# Editing an antibody Fv against a Streptococcus DNA-binding protein

The target was a DNA-binding protein from Streptococcus: MRKRSLREIRKHRRLTQEELALQTGISIRTIARYEKDVAMLRRAKYEKLRLIAAALSVSVDDIFLDDTSVFMKLKH

The starting Fv, numbered sequentially along each chain, was: VH: QVQLVQSGAEVKKPGASVKVSCKAFGYTFTSYFIHWVRQAPGQGLEWVGWINPQLGFTKYAQKFQGRVTMTRDTSISTAYMELSRLRSDDTAVYYCARLGLLDRGLFFDVWGQGTMVTVSS VL: DIQMTQSPSSVSASVGDRVTIACRASQDVDYSVNWYQQRPGKAPQLLIYAADKLQSGVPSRFSGSGSGTDFTLTINSLQPEDFATYYCQQNYDNPLTFGGGTKLEIK

A model of the two together, with the target as the first chain:
């Protein structure tokens, strides 16, 4: 089963980067960087990842598709 | 119809704290972030921070970190900004503003009338 | 932080004039710039959002342009009610920042 990129999930939910920024309080710049650079997204604080996941109606675990260790970053 | 109504003017001494309220009318309070912006007399606009009214999450400008606290009471659709250890250069009009969105633009679409806070020795 | 440098700081003009106000961002902010009008003793009011989009109820003599780092507000055929202070503001990155303002005065 393929995990989806942040951009794919956002576009599937029909949200713009601006709408995601509105819902999360995360700046447009940071969202754009997270979508462009998966390593930066992997290093984001868990609280930011949780806000993004909630806005997109997914779990944090659903987001990363490019690194097999991504799911190991999830904290409870 | 849609409006933000702020508490009245305050006069404080250096070292004191002030708490400004911002009550929302005519929309779902928890659906929009509330930002706080201040303006010293004769000066420009300065962003202080924001609060997510649904979750209570906040972000503050670095210069206010450690001195400002933003809270809300969702049962009365009211946001608060408290600024502590006041100095004379905190004298300003403090505005609350709602962050809105249209056509991929983010902007402050509704502003409170402002609350003058005067800090004098 | 992204600095917004606004020029001129003041301008004196006559009714009917065309006035141009510039705003420069210290970093690329794409189209994420707004313009506000503030009359004395009043809260700011939105004029232009997303660089060039006119807020509902704003007269068509106001227009905005620009992207990236250079932005312009233009007022065609200045009216008496346009004498106010104008602020640009970026919403691309935190902290959100405003230009220093441009005070428009009647000659």
């Amino acid at each position: 089963m393929r995990k989806r990129s942040l951009r794919e999930i956002r576009k599937h939910r029909r949200l713009t980067q601006e709408e995601l920024a509105l819902q999360t309080g995360i700046s447009i710049r940071t969202i754009a960087r997270y979508e462009k650079d998966v390593a930066m997204l992997r290093r984001a604080k868990y609280e930011k990842l949780r806000l993004i996941a909630a806005a997109l109606s997914v779990s944090v675990d659903d987001i990363f598709l490019d690194d097999t260790s991504v799911f190991m970053k999830l904290k409870h | 119809q849609v409006q933000l109504v702020q508490s009245g003017a305050e006069v404080k001494k250096p070292g004191a704290s002030v708490k400004v309220s911002c009550k929302a009318f005519g929309y779902t309070f928890t659906s929009y972030f509330i930002h706080w912006v201040r303006q010293a007399p004769g000066q420009g606009l300065e962003w202080v921070g924001w609060i997510n009214p649904q979750l209570g999450f906040t972000k503050y400008a670095q210069k206010f970190q450690g001195r400002v606290t933003m809270t809300r009471d969702t049962s009365i659709s009211t946001a608060y900004m408290e600024l502590s250890r006041l100095r004379s250069d905190d004298t300003a009009v403090y505005y609350c503003a709602r962050l809105g969105l249209l056509d991929r633009g983010l902007f402050f679409d509704v502003w409170g009338q402002g609350t003058m806070v005067t800090v004098s020795s | 932080d992204i600095q917004m440098t606004q020029s001129p700081s003041s301008v004196s003009a006559s009714v009917g004039d065309r006035v141009t106000i510039a705003c420069r961002a210290s970093q690329d902010v794409d189209y994420s710039v707004n313009w506000y009008q503030q009359r004395p003793g009043k809260a700011p009011q939105l004029l232009i959002y997303a660089a060039d989009k006119l807020q509902s109820g704003v007269p068509s003599r106001f227009s905005g342009s620009g992207s990236g780092t250079d932005f312009t507000l233009t007022i065609n055929s200045l009216q008496p009610e346009d004498f106010a202070t104008y602020y640009c503001q970026q919403n691309y990155d935190n902290p959100l920042t405003f230009g220093g303002g441009t005070k428009l005065e009647i000659k």

All structures and binding effects here were computed rather than measured, and would need experiments to confirm them.

Trial 1. Light-chain D93Q replaced a CDR-L3 aspartate that hydrogen-bonded to target Ser27 and lay against target Arg29 in a salt bridge. The variant was a far poorer predicted binder than the start, which remained the current lead. It could not be placed reliably on the target. Glutamine is longer and neutral, so losing the charge pair probably contributed.

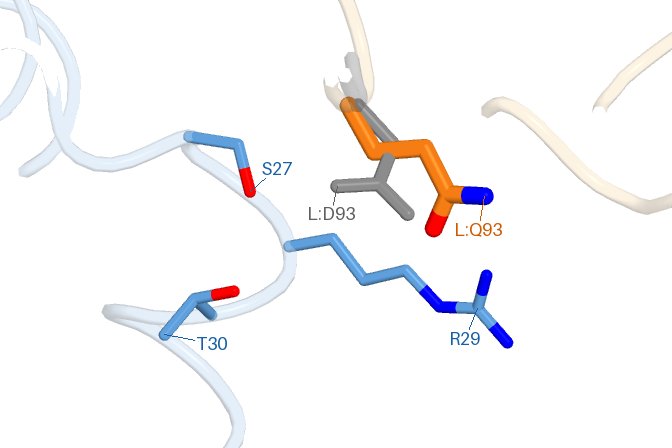
Light-chain D93Q laid onto the earlier design's pose, with the old side chain gray, the new one orange, and target Ser27, Arg29 and Thr30 blue. Each close-up shows one of several predicted models, with close polar atoms joined by dashes; the text follows the consensus of the predictions, so the two can differ.

Trial 2. Light-chain S32Y enlarged a CDR-L1 serine that only grazed target Ile28. This design was predicted to bind better and became the current lead. The tyrosine hydrogen-bonded to target Glu18 and rested against both Glu18 and Ile28, while heavy-chain Phe57 gained a contact with target Arg50. The ring seemed to fill space that serine left empty, bringing a hydroxyl within reach of the glutamate.

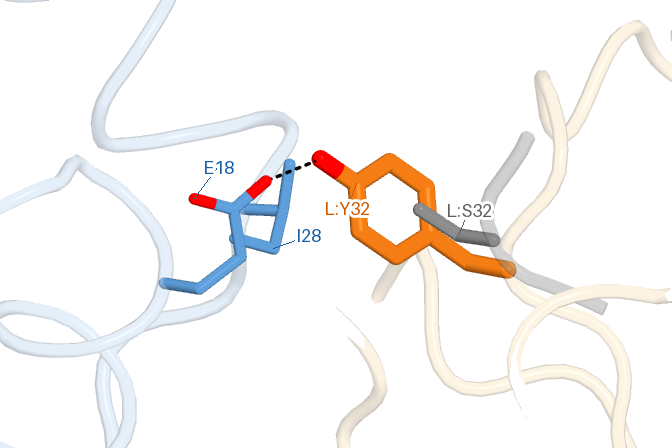
Light-chain S32Y with target Glu18 and Ile28.

Trial 3. Heavy-chain L106R put arginine in place of a CDR-H3 leucine lying against target Leu22 and Ile28. It was predicted to bind far worse than the current lead and was dropped. No dependable binding mode emerged, plausibly because a long, charged side chain suited these two aliphatic residues poorly.

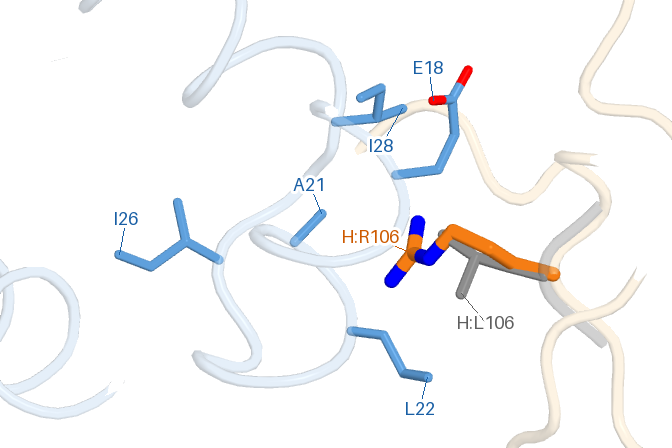
Heavy-chain L106R with target Glu18, Ala21, Leu22, Ile26 and Ile28.

Trial 4. Light-chain Y32L exchanged the tyrosine spanning target Glu18 and Ile28 for leucine. The result was a far poorer predicted binder, so tyrosine stayed. Leucine still met target Ile28 but no longer engaged Glu18, and light-chain Tyr92 lost its own packing against that isoleucine. Hydrophobic contact alone apparently could not replace the ring and its hydroxyl.

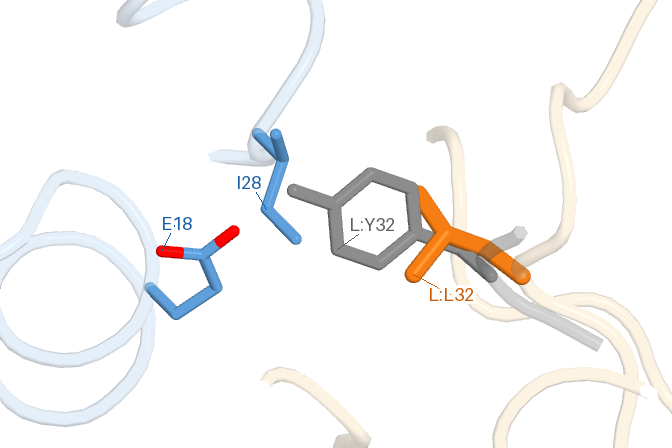
Light-chain Y32L beside target Glu18 and Ile28.

Trial 5. Light-chain D93T changed the aspartate that paired with target Ser27 and Arg29. The variant was predicted to bind worse and was set aside. Threonine kept contact with target Arg29 but made neither the salt bridge nor the hydrogen bond, although heavy-chain Leu106 gained contact with target Glu18. As with glutamine, the likely cost was the missing carboxylate.

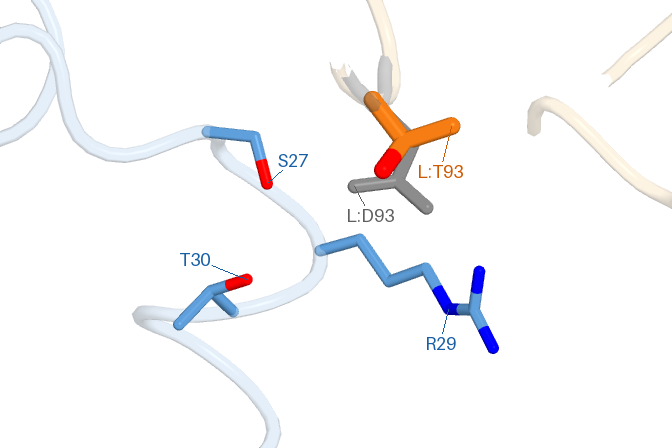
Light-chain D93T with target Ser27, Arg29 and Thr30.

Trial 6. Heavy-chain F57R replaced a CDR-H2 phenylalanine resting against target Arg50 and Leu51. A better predicted binder resulted, and it became the current lead, with light-chain S32Y retained. Arginine preserved the contact with target Leu51, hydrogen-bonded to the backbone of target Thr24 and formed a salt bridge with target Glu47. Its aliphatic stem probably stood in for the ring while its charged tip reached polar partners.

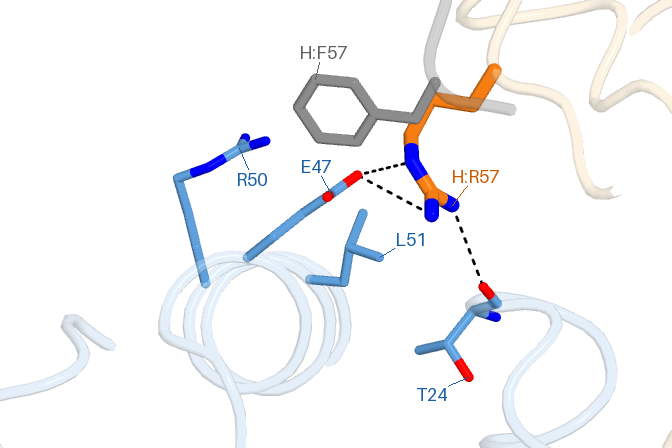
Heavy-chain F57R with target Thr24, Glu47, Arg50 and Leu51.

Trial 7. Heavy-chain R104E reversed the charge of a CDR-H3 arginine that leaned on target Glu18. This was a far poorer predicted binder, and the current lead stood. Its position on the target was uncertain, but repulsion between neighbouring glutamates was a reasonable explanation, even though the arginine had shown no salt bridge.

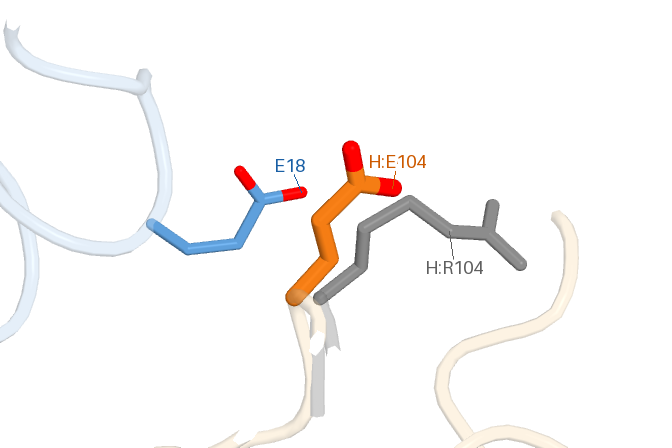
Heavy-chain R104E laid onto the earlier design's pose, near target Glu18.

Trial 8. Light-chain Y32E substituted glutamate for the tyrosine that hydrogen-bonded to target Glu18 and covered Ile28. The design was predicted to bind far worse and was discarded. No trustworthy complex was obtained. The edit presumably set one acid against another while also removing the ring from the isoleucine.

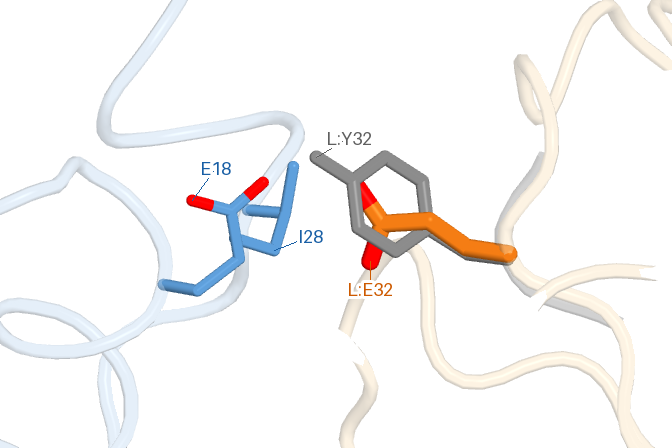
Light-chain Y32E superposed on the earlier design's pose, with target Glu18 and Ile28.

Trial 9. Heavy-chain F33S shrank a CDR-H1 phenylalanine that lay across target Gln23, Thr24 and Gly25. It gave a poorer predicted binder and was not kept. Serine merely brushed target Leu22. Heavy-chain Asn52 gained a hydrogen bond to the backbone of target Gln23, and heavy-chain Leu106 reached target Glu18, but these apparently did not repay the loss of the broad ring.

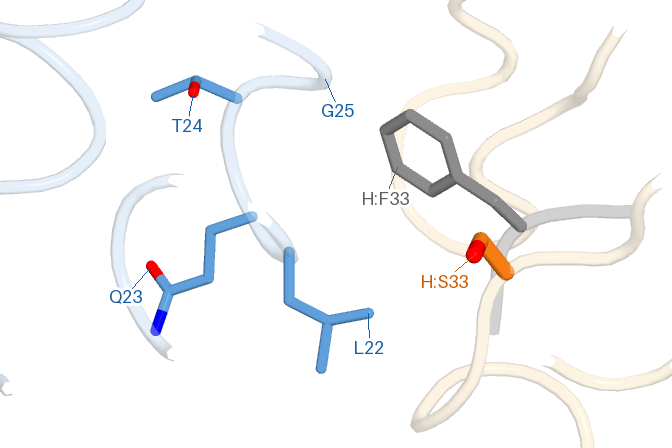
Heavy-chain F33S with target Leu22, Gln23, Thr24 and Gly25.

Trial 10. Heavy-chain L101I moved the branch point of a CDR-H3 side chain touching target Glu18, Glu19 and Leu22. The variant was predicted to bind about as well as the current lead, which was retained. Isoleucine met the same residues, suggesting that this site tolerated a small change of shape when size and hydrophobicity were preserved.

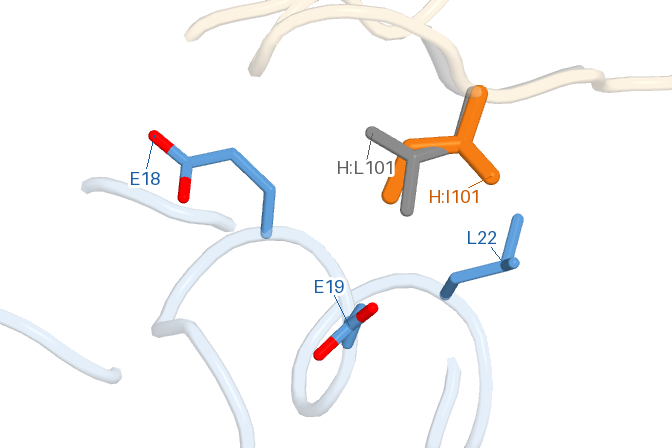
Heavy-chain L101I with target Glu18, Glu19 and Leu22.

Trial 11. Heavy-chain F33L put leucine where phenylalanine covered target Gln23, Thr24 and Gly25. It was predicted to bind worse, so phenylalanine stayed. Leucine packed only against target Gly25, and heavy-chain Asn52 again bonded to the backbone of target Gln23. Together with the serine result, this suggested that the stretch needed the breadth of an aromatic ring.

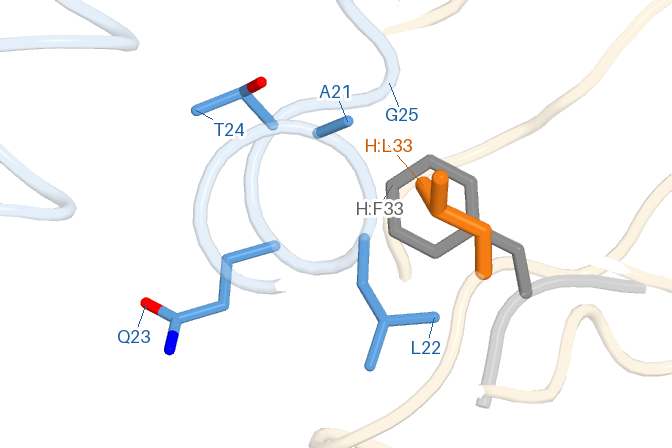
Heavy-chain F33L with target Ala21 through Gly25.

Trial 12. Light-chain Y32K introduced lysine in place of the tyrosine contacting target Glu18 and Ile28. The outcome was a far poorer predicted binder, leaving the current lead unchanged. Its contacts could not be assigned with confidence. Lysine might have paired with the glutamate, but an opposite charge seemed no substitute for a rigid ring serving both target residues.

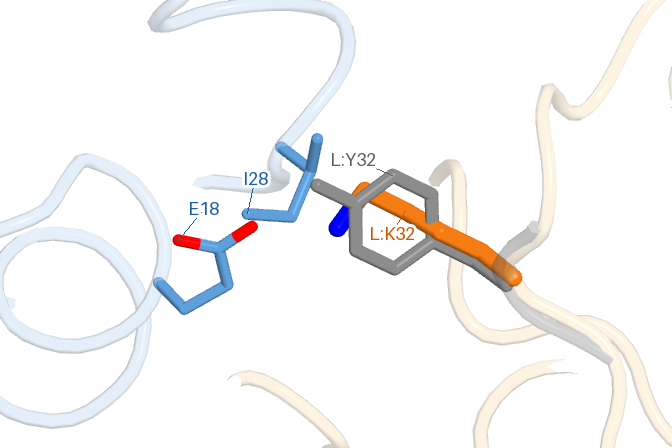
Light-chain Y32K laid onto the earlier design's pose, with target Glu18 and Ile28.

Trial 13. Heavy-chain L99D placed aspartate where a CDR-H3 leucine sat against target Leu22. This variant was predicted to bind far worse and went no further. Its bound arrangement was unresolved. Burying a carboxylate against leucine would probably strip away its water without offering a polar partner in return.

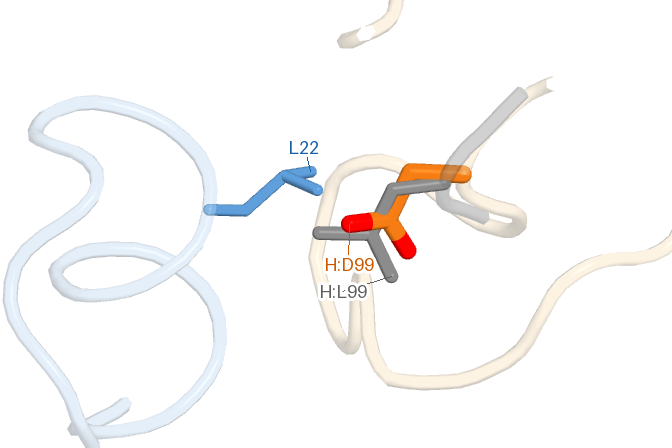
Heavy-chain L99D superposed on the earlier design's pose, beside target Leu22.

Trial 14. Heavy-chain W50L replaced the CDR-H2 tryptophan lying over target Gly25. It made a far poorer predicted binder, and tryptophan was kept. Leucine scarcely reached the glycine, and heavy-chain Leu106 lost contact with target Ile28. Glycine leaves the backbone accessible to a flat ring, and the indole may also have steadied the surrounding interface.

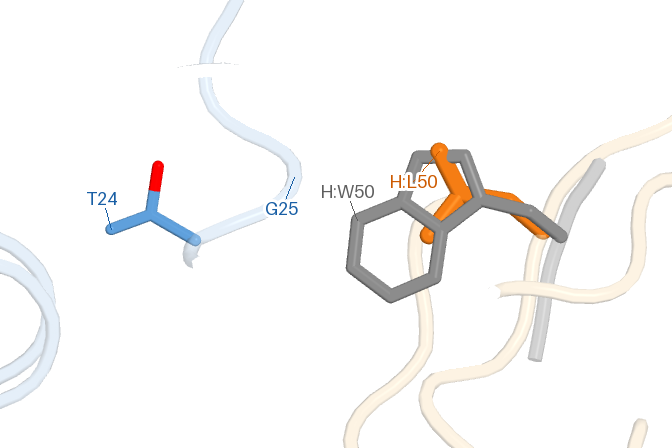
Heavy-chain W50L with target Thr24 and Gly25.

Trial 15. Light-chain Y32L came up again, now with heavy-chain Arg57 present, replacing the tyrosine on target Glu18 and Ile28. It was predicted to bind far worse than the current lead and was dropped. This time the Fv had no reliable placement at all. The arginine on the other chain apparently could not compensate for the missing tyrosine.

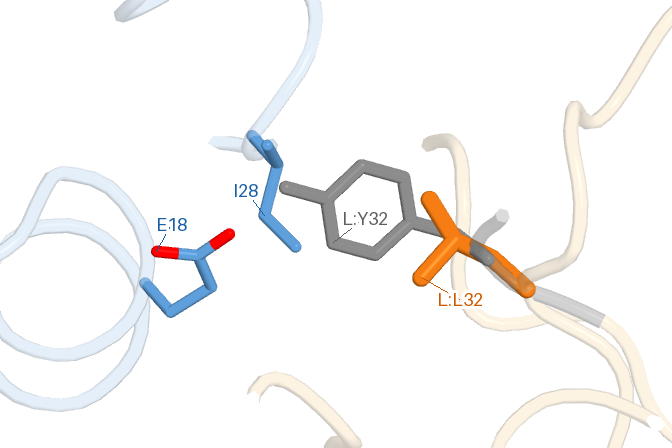
Light-chain Y32L with target Glu18 and Ile28.

Trial 16. Light-chain Y92D altered a CDR-L3 tyrosine that nestled against target Ile28 and Arg29 and made backbone-to-backbone hydrogen bonds with both. The design was a far poorer predicted binder and was not carried forward. How it would sit was unclear. Aspartate could in principle make the same backbone bonds, so the ring's packing probably helped hold them in register.

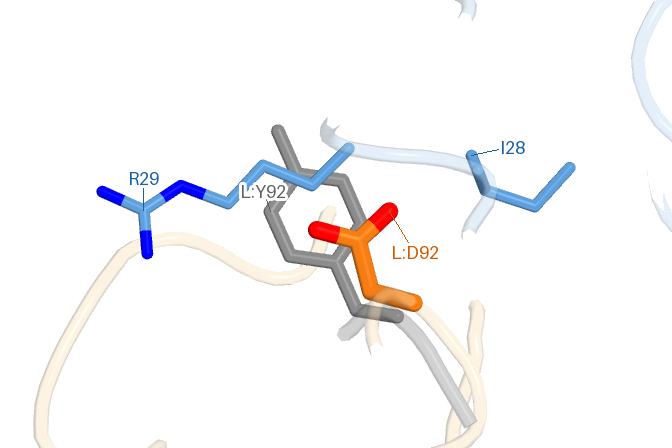
Light-chain Y92D laid onto the earlier design's pose, with target Ile28 and Arg29.

Trial 17. Light-chain N94Y enlarged a CDR-L3 asparagine in glancing contact with target Gly25 and Ser27. The variant was predicted to bind better and became the current lead. Tyrosine lay against both residues and hydrogen-bonded to the backbone of target Gly25. The gain likely came from fitting this target loop more closely.

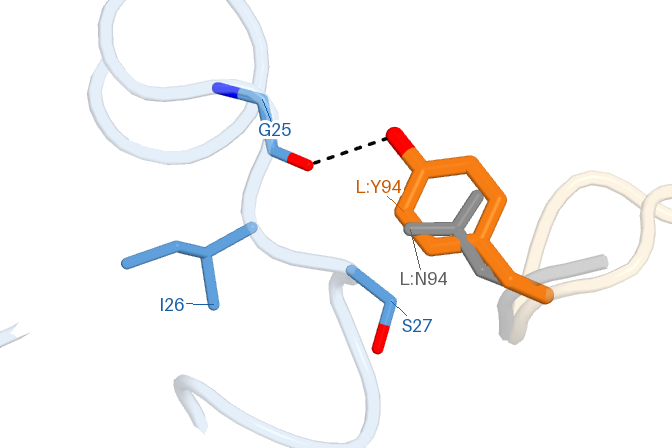
Light-chain N94Y with target Gly25, Ile26 and Ser27.

The best design overall combined light-chain S32Y and N94Y with heavy-chain F57R. It was a far better predicted binder than the start, with a confidently modelled interface.

Its sequence was: VH: QVQLVQSGAEVKKPGASVKVSCKAFGYTFTSYFIHWVRQAPGQGLEWVGWINPQLGRTKYAQKFQGRVTMTRDTSISTAYMELSRLRSDDTAVYYCARLGLLDRGLFFDVWGQGTMVTVSS VL: DIQMTQSPSSVSASVGDRVTIACRASQDVDYYVNWYQQRPGKAPQLLIYAADKLQSGVPSRFSGSGSGTDFTLTINSLQPEDFATYYCQQNYDYPLTFGGGTKLEIK

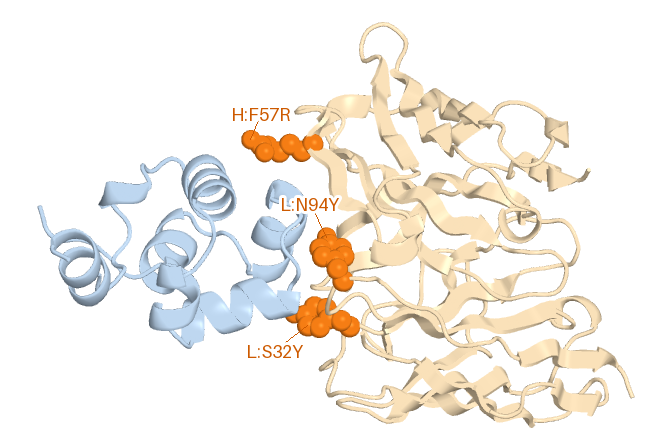
The whole final complex, with the target pale blue, the binder pale orange and the side chains that differ from the start as orange spheres.

The predictions favored aromatic rings around target Gly25, supplied by heavy-chain Phe33 and Trp50 and light-chain Tyr94. Target Leu22 was covered by aliphatic side chains at heavy-chain positions 99, 101 and 106, with isoleucine about equal to leucine at 101. Heavy-chain position 57 favored arginine over phenylalanine, though only its contact with target Leu51 persisted in the final model, leaving the role of its polar contacts uncertain.

Around target Glu18, the favored arrangement was heavy-chain Arg104 nearby and hydrogen bonds from light-chain Tyr32 and the untested light-chain Tyr31. Target Ile28 suited the rings of light-chain Tyr32 and Tyr92, while target Ser27 and Arg29 suited the carboxylate of light-chain Asp93. The predictions disfavored charges against target Leu22 and Ile28, acids beside target Glu18, neutralizing light-chain Asp93, and replacing the central rings with leucine or polar residues. Where a small polar side chain had only skimmed the target, they favored a tyrosine that could both pack and hydrogen-bond.